The target is a CheW-like domain-containing protein from a Gammaproteobacteria bacterium.

Target sequence: MSDDQIKCIVLKVNDDALLMPNASVAEIVPIKNIINVANKPVWMLGYLDWRGNSVPLISFEAMGGVRMPSLATGTVKAAVLFSIGEDKNIPYVSILMQGAPSIVSVREEDIMASEVVNNHPAIEEKIEIDGTAYSIVNIERLEELVKEVLTH

Starting minibinder sequence: NPEMEGLSPEEKVVFMVEKGLAQPPEEILAAIKKMVSGEKEIKKLFKLSLKLSQYKLYRIVHKRTGKEFNQ

All structures and effects on binding described here were predicted by computation, not measured in a laboratory.

## Round 1: positions 57 and 64

Changing Leu57 to Ile and Arg64 to Leu, both in the binder's third helix, had a negative predicted effect relative to the starting design. Leu57 had nestled among the target's nonpolar Ile6, Cys8, Met20, Pro21 and Ile136, while Arg64 had hydrogen-bonded to the target backbone at Glu108 and Ile111. The variant could not be placed reliably. Isoleucine branches closer to the backbone than leucine, and a leucine side chain cannot donate hydrogen bonds, so either change might have been responsible.

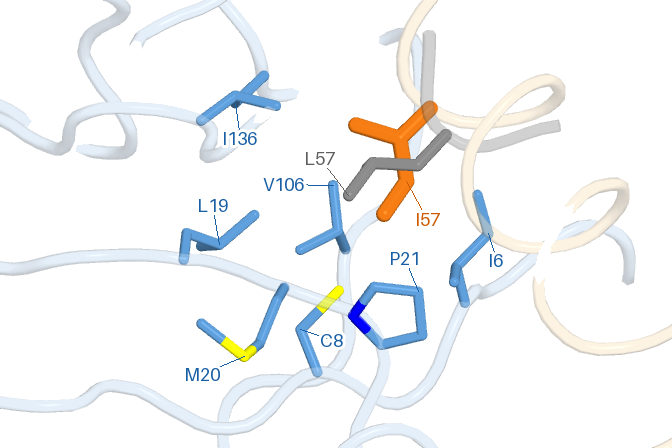
Binder Leu57 to Ile, with the old side chain gray, the new one orange, and target residues including Ile6, Met20 and Ile136 blue. These views use one predicted model apiece and draw its polar contacts as dashes; the text counts only contacts that most of the models share.

## Round 2: positions 51, 56 and 57

The binder's Lys51 became Gln, Lys56 became Val and Leu57 became Asp, and the predicted effect was strongly negative. The lysines had rested against target Ile84 and Ile6, respectively. No trustworthy arrangement emerged for the new complex. Asp57 was a likely culprit, since burying a charge among nonpolar groups costs it its surrounding water with little in return.

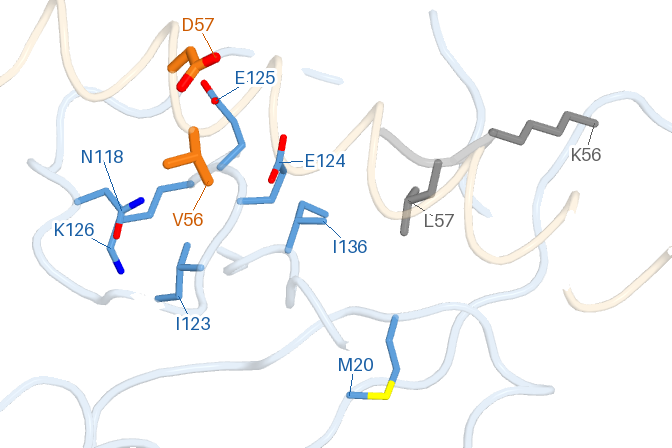
Binder Leu57 to Asp and Lys56 to Val, overlaid on the earlier pose, with target residues including Met20, Glu124 and Ile136.

## Round 3: positions 50 and 60

With binder Leu50 changed to Trp and Ile60 to Asn, the predicted effect was negative. Leu50 had lain against target Ala23, Phe82 and Ile84, and Ile60 against target Ile6, Glu108 and Ile111. The variant's position was uncertain, but tryptophan may have been too bulky, or asparagine too polar to replace isoleucine.

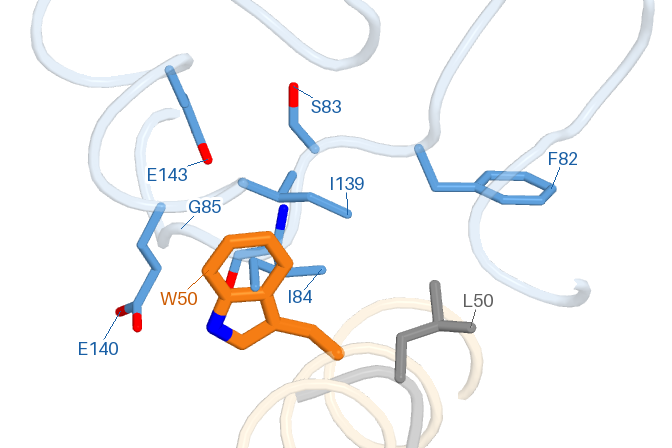
Binder Leu50 to Trp, superimposed on the earlier pose, with target residues including Phe82 and Ile84.

## Round 4: positions 58 and 61

Changing binder Tyr58 to Trp and Val61 to Ala had a positive predicted effect, making this the best design so far. Trp58 still touched target Glu124 and Asn138, but lost tyrosine's hydrogen bond to Asn138 and its contact with Ile136. Ala61 only grazed target Glu125, Ile127 and Ile136, where valine had packed.

These local losses did not explain the improvement. Elsewhere, binder Gln54 traded a hydrogen bond to the target's Val137 backbone for bonds to the Ile139 backbone and Glu140, so the helix may have settled differently. Both changes were carried forward.

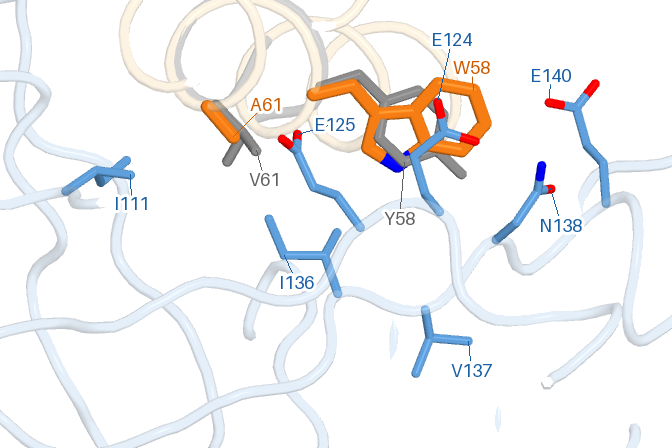
Binder Tyr58 to Trp and Val61 to Ala, with target residues including Glu124, Ile136 and Asn138.

## Round 5: positions 47 and 57

Binder Lys47 to Leu, paired with Leu57 to Gln, gave a strongly negative predicted effect. Lys47 had touched target Ile84 and hydrogen-bonded to the backbone of target Gly85, a bond leucine cannot supply. The new contacts could not be established. Glutamine is uncharged, but its amide may still have been unwelcome in the hydrophobic patch around binder position 57.

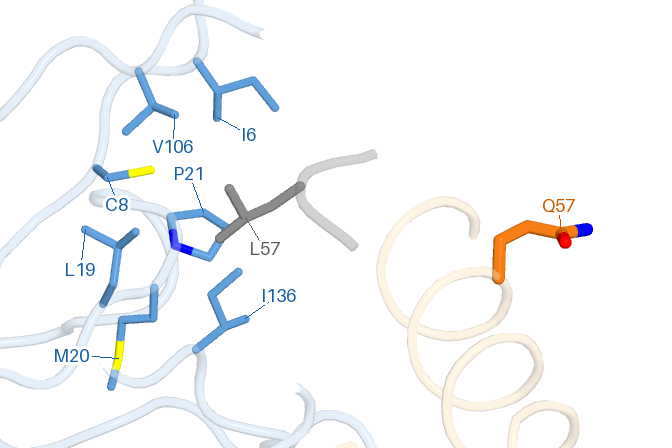
Binder Leu57 to Gln, overlaid on the earlier pose, with target residues including Ile6, Cys8 and Met20.

## Round 6: positions 50, 55 and 62

This round changed binder Leu50 to Thr, Tyr55 to Arg and His62 to Lys. The predicted effect was negative. Arg55 formed a salt bridge with target Glu140, and Lys62 did so with target Glu124 and Glu125, all partners that had already received hydrogen bonds. Thr50 bonded to the target's Ser24 backbone but gave up leucine's packing against Ala23 and Phe82. Salt bridges exposed to water often add little, and perhaps these could not repay the lost nonpolar contact.

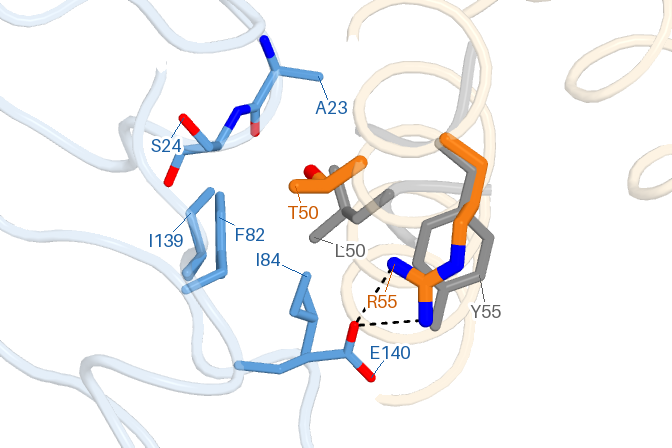
Binder Leu50 to Thr and Tyr55 to Arg, with target residues including Ser24, Phe82 and Glu140.

## Round 7: positions 50 and 64

When binder Leu50 and Arg64 were each changed to Met, the predicted effect was negative. Met50 kept leucine's target neighbours and added Ser24. Met64 still lay against target Glu108 and Ile111, but lacked arginine's hydrogen bonds to their backbone and its contact with Glu109. Those missing bonds offered a plausible explanation, although the more flexible side chain at binder position 50 could also have contributed.

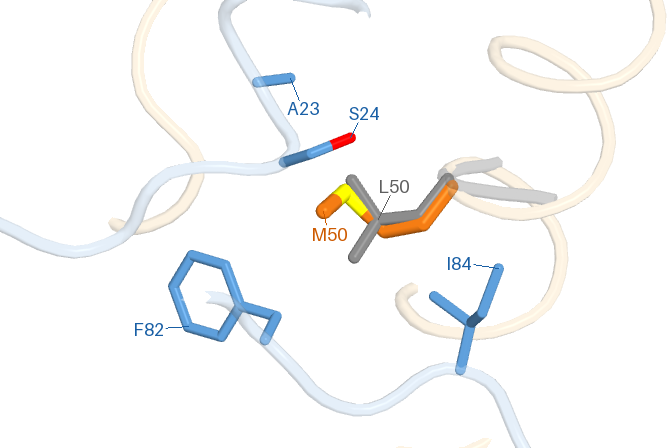
Binder Leu50 to Met beside target Ala23, Ser24, Phe82 and Ile84.

## Round 8: positions 54 and 60

Changing binder Gln54 to Asp and Ile60 to Asp produced a large negative predicted effect. Gln54 had hydrogen-bonded to the target's Ile139 backbone and Glu140, and Ile60 had packed against target Ile6, Glu108 and Ile111. No dependable pose was found. In the old arrangement each aspartate would have sat near a target glutamate, suggesting charge repulsion on top of lost interactions.

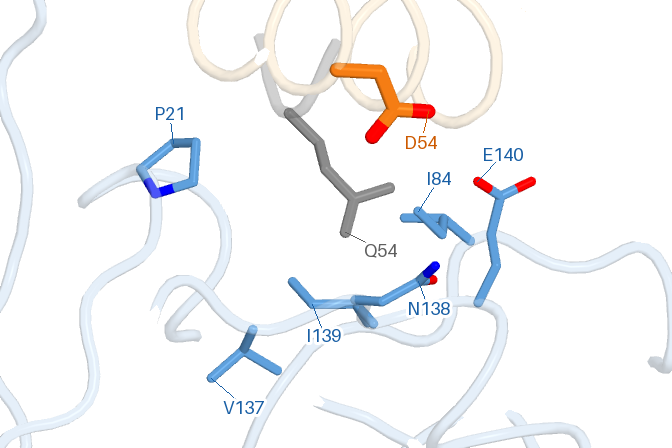
Binder Gln54 to Asp, placed on the earlier pose, with target residues including Ile139 and Glu140.

## Round 9: positions 46, 54 and 56

The binder changes were Phe46 to Leu, Gln54 to Thr and Lys56 to Arg, and their joint predicted effect was negative. Leu46 lost phenylalanine's contact with target Phe82. Thr54 touched target Ile84 instead of bonding to Ile139 and Glu140. Arg56 gained a salt bridge with target Asp4, which apparently did not compensate for the reduced reach of the other two side chains.

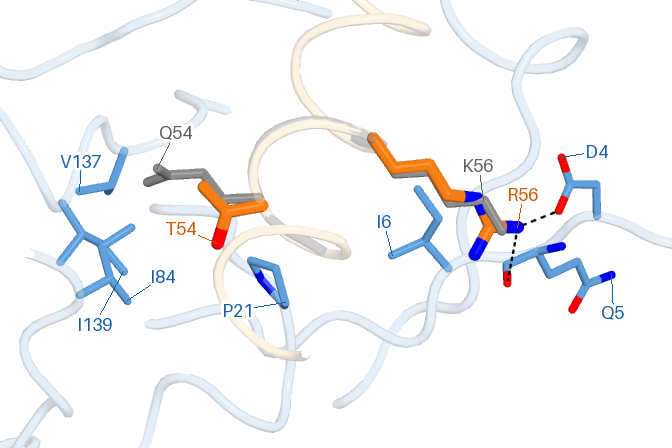
Binder Gln54 to Thr and Lys56 to Arg, with target residues including Asp4, Ile84 and Ile139.

## Round 10: positions 50, 53 and 60

Binder Leu50 to Tyr, Ser53 to Phe and Ile60 to Asn together had a strongly negative predicted effect. The small Ser53 had fitted against target Pro21, one helical turn from binder Leu50. The variant had no reliable placement. Two new aromatic rings may have crowded this face of the helix, while Asn60 again removed a hydrophobic side chain.

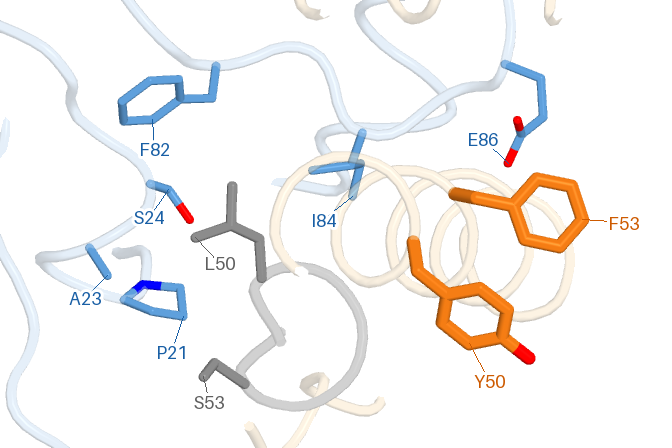
Binder Leu50 to Tyr and Ser53 to Phe, overlaid on the earlier pose, with target residues including Pro21, Ala23 and Phe82.

## Round 11: positions 46, 57 and 60

For binder Phe46 to Thr, Leu57 to Asn and Ile60 to Glu, the predicted effect was strongly negative. The original residues had covered nonpolar target side chains including Phe82, Met20, Ile6 and Ile111. Where the variant would sit remained unclear. Making all three polar probably removed too much of the helix's hydrophobic face, though their separate costs were unknown.

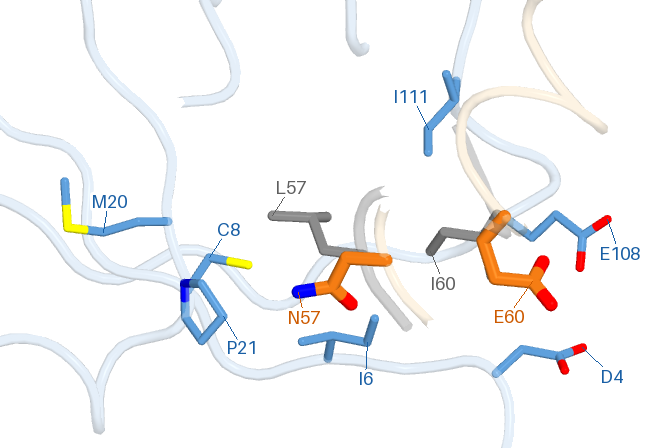
Binder Leu57 to Asn and Ile60 to Glu, superimposed on the earlier pose, with target residues including Ile6, Met20 and Glu108.

## Round 12: positions 54 and 64

Binder Gln54 was changed to Val and Arg64 to Asn, with a large negative predicted effect. Both long side chains had hydrogen-bonded to the target backbone, Gln54 at Ile139 and Arg64 at Glu108 and Ile111. The new complex was too uncertain to interpret, but valine has no polar group for such bonds, and asparagine may have been too short to stand in for arginine.

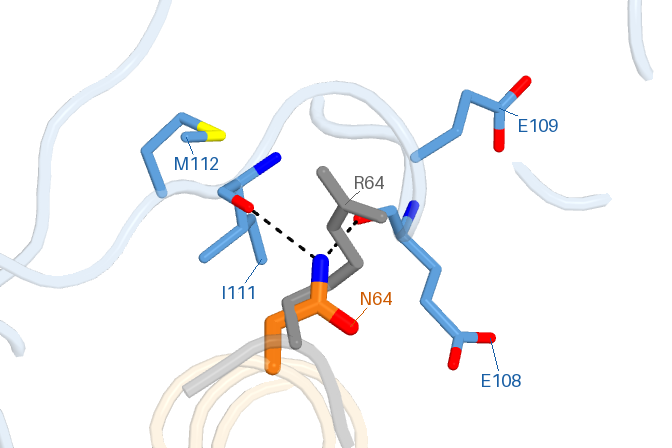
Binder Arg64 to Asn, with target Glu108, Glu109, Ile111 and Met112.

## Round 13: positions 40, 58 and 62

This round changed binder Lys40 to Glu, Trp58 back to Tyr and His62 to Tyr. The predicted effect was strongly positive, and the variant became the best design so far. Tyr58 regained contact with target Ile136. Tyr62 kept histidine's hydrogen bond to target Glu124, lost the one to Glu125, and packed against both, perhaps because its larger ring covered their carbon chains well.

Binder position 40 made no lasting target contact before or after, while binder Pro25, in the second helix, now met target Ala23 and Phe82. No change could be credited alone, and all three were carried forward alongside Ala61.

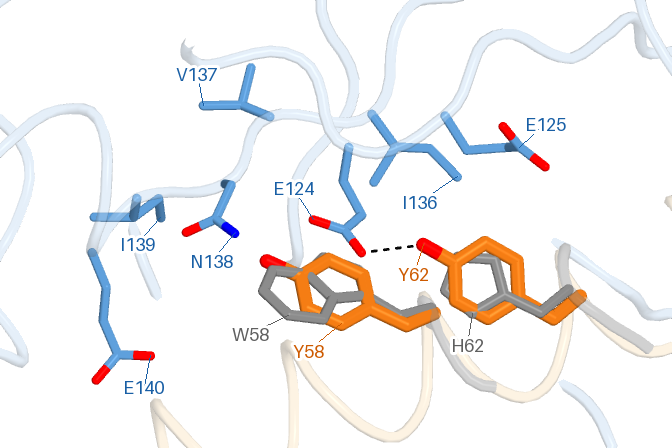
Binder Trp58 to Tyr and His62 to Tyr, with target residues including Glu124, Glu125 and Ile136.

## Round 14: positions 23 and 60

Changing Gln23 to Lys in a binder loop, along with Ile60 to Leu, had a strongly negative predicted effect. Gln23 had rested on target Lys7, whereas Lys23 found no stable partner, possibly because the like charges repelled. Leu60 retained target Asp4, Gln5 and Ile6 but lost Glu108, and binder Pro25 left target Phe82. Either the loop's charge or the altered branching at position 60 could have mattered.

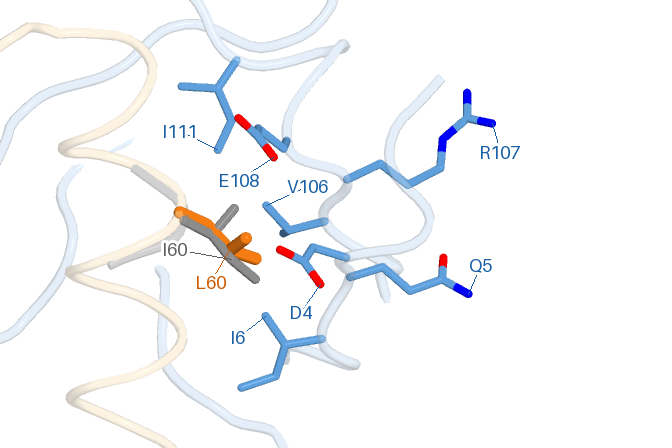
Binder Ile60 to Leu, with target residues including Asp4, Gln5, Ile6 and Glu108.

## Round 15: positions 47 and 54

With binder Lys47 changed to Arg and Gln54 to His, the predicted effect was strongly negative. Arg47 only brushed the target, losing lysine's bond to the Gly85 backbone. His54 gained target Pro21 and Ile84 as neighbours and hydrogen-bonded to Ser24, but lost glutamine's bond to the Ile139 backbone. Binder Pro25 also came away from target Ala23 and Phe82. The new contacts seemed to be worth less than those they displaced.

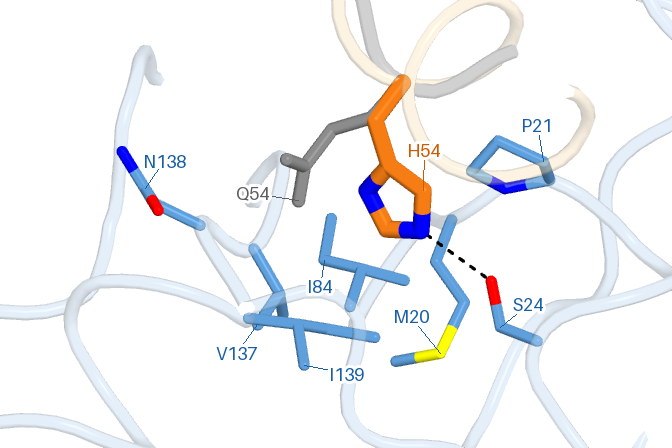
Binder Gln54 to His, with target residues including Pro21, Ser24, Ile84 and Ile139.

## Round 16: positions 24 and 28

Pro24 to Asp in the binder's loop and Ile28 to Val in its second helix gave a positive predicted effect, and both were kept in the best design so far. Pro24 had scarcely reached target Asn22, but Asp24 hydrogen-bonded to it and formed a salt bridge with target Lys7. Val28, like isoleucine, only skimmed target Ala23. Binder Gln23 added hydrogen bonds to the target backbone at Lys7 and Ala23, and the backbone of binder Lys19 bonded to target Ser2. The contacts pointed toward Asp24 as the helpful change, though it was never tested alone.

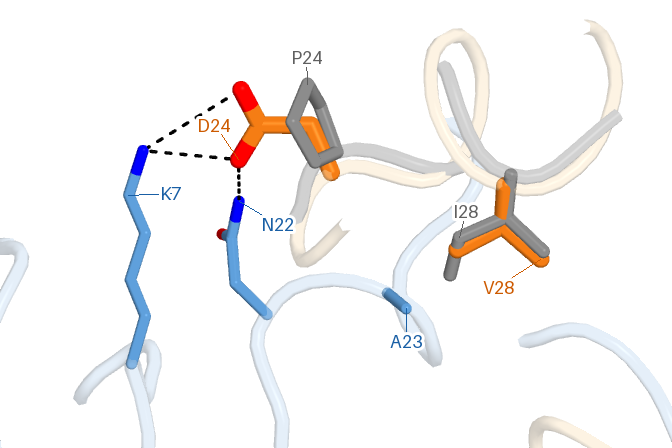
Binder Pro24 to Asp and Ile28 to Val, with target Lys7, Asn22 and Ala23.

## Round 17: positions 23, 25 and 51

Binder Gln23 became Ser, Pro25 became Asp and Lys51 became Trp, for a large negative predicted effect. Ser23 bonded to target Lys7 through its own backbone but lacked glutamine's other contacts. Asp25 lost proline's packing against target Ala23 and Phe82, and binder Lys19 parted from target Ser2 and Asp3. Trp51 exchanged a salt bridge with target Glu86 for a hydrogen bond to Glu140. Loosening of the region around the binder's loop was a plausible cause.

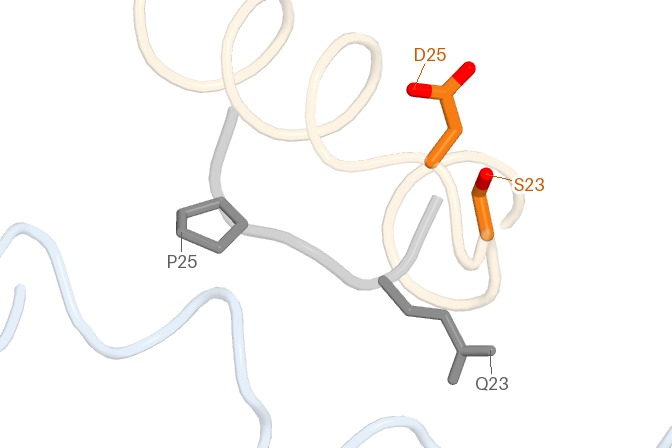
Binder Gln23 to Ser and Pro25 to Asp, with the old binder overlaid on the new pose and no target residue near enough to draw.

## The best design and what the target favors

The best design overall came from round 16, and its predicted improvement over the start was large. It differed by Pro24 to Asp, Ile28 to Val, Lys40 to Glu, Val61 to Ala and His62 to Tyr.

Final sequence: NPEMEGLSPEEKVVFMVEKGLAQDPEEVLAAIKKMVSGEEEIKKLFKLSLKLSQYKLYRIAYKRTGKEFNQ

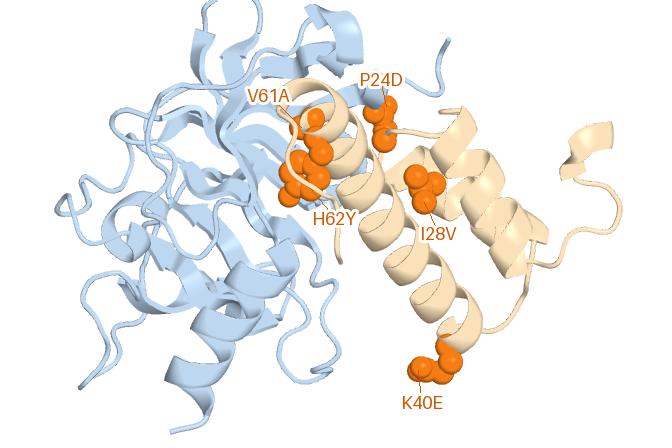
The final complex, with the target pale blue, the binder pale orange, and side chains that differ from the start as orange spheres.

Because changes always came in groups, preferences at single positions remain inferences. The predictions favored a hydrophobic face on the binder's third helix: Phe46 and Leu50 against target Phe82, Leu57 among target Ile6, Cys8, Met20 and Ile136, and Ile60 beside target Ile6. Small residues appeared to suit binder positions 53 and 61, and tyrosines suited 58 and 62, near target Glu124.

Around that face, the predictions favored long hydrogen-bond donors that reached the target backbone, with binder Lys47, Gln54 and Arg64 meeting target Gly85, Ile139 and Ile111. They also favored a second contact region, with binder Gln23 and an acidic residue at 24 beside target Lys7, and binder Pro25 against target Ala23 and Phe82.

The predictions argued against polar residues on the hydrophobic face, bulky rings at binder positions 50 and 53, like charges placed together, and trading established packing or backbone hydrogen bonds for salt bridges. Even similar hydrophobic replacements at binder positions 50, 57 and 60 appeared only in poorer designs, suggesting that this target asks for the shape of those side chains as well as their nonpolar character.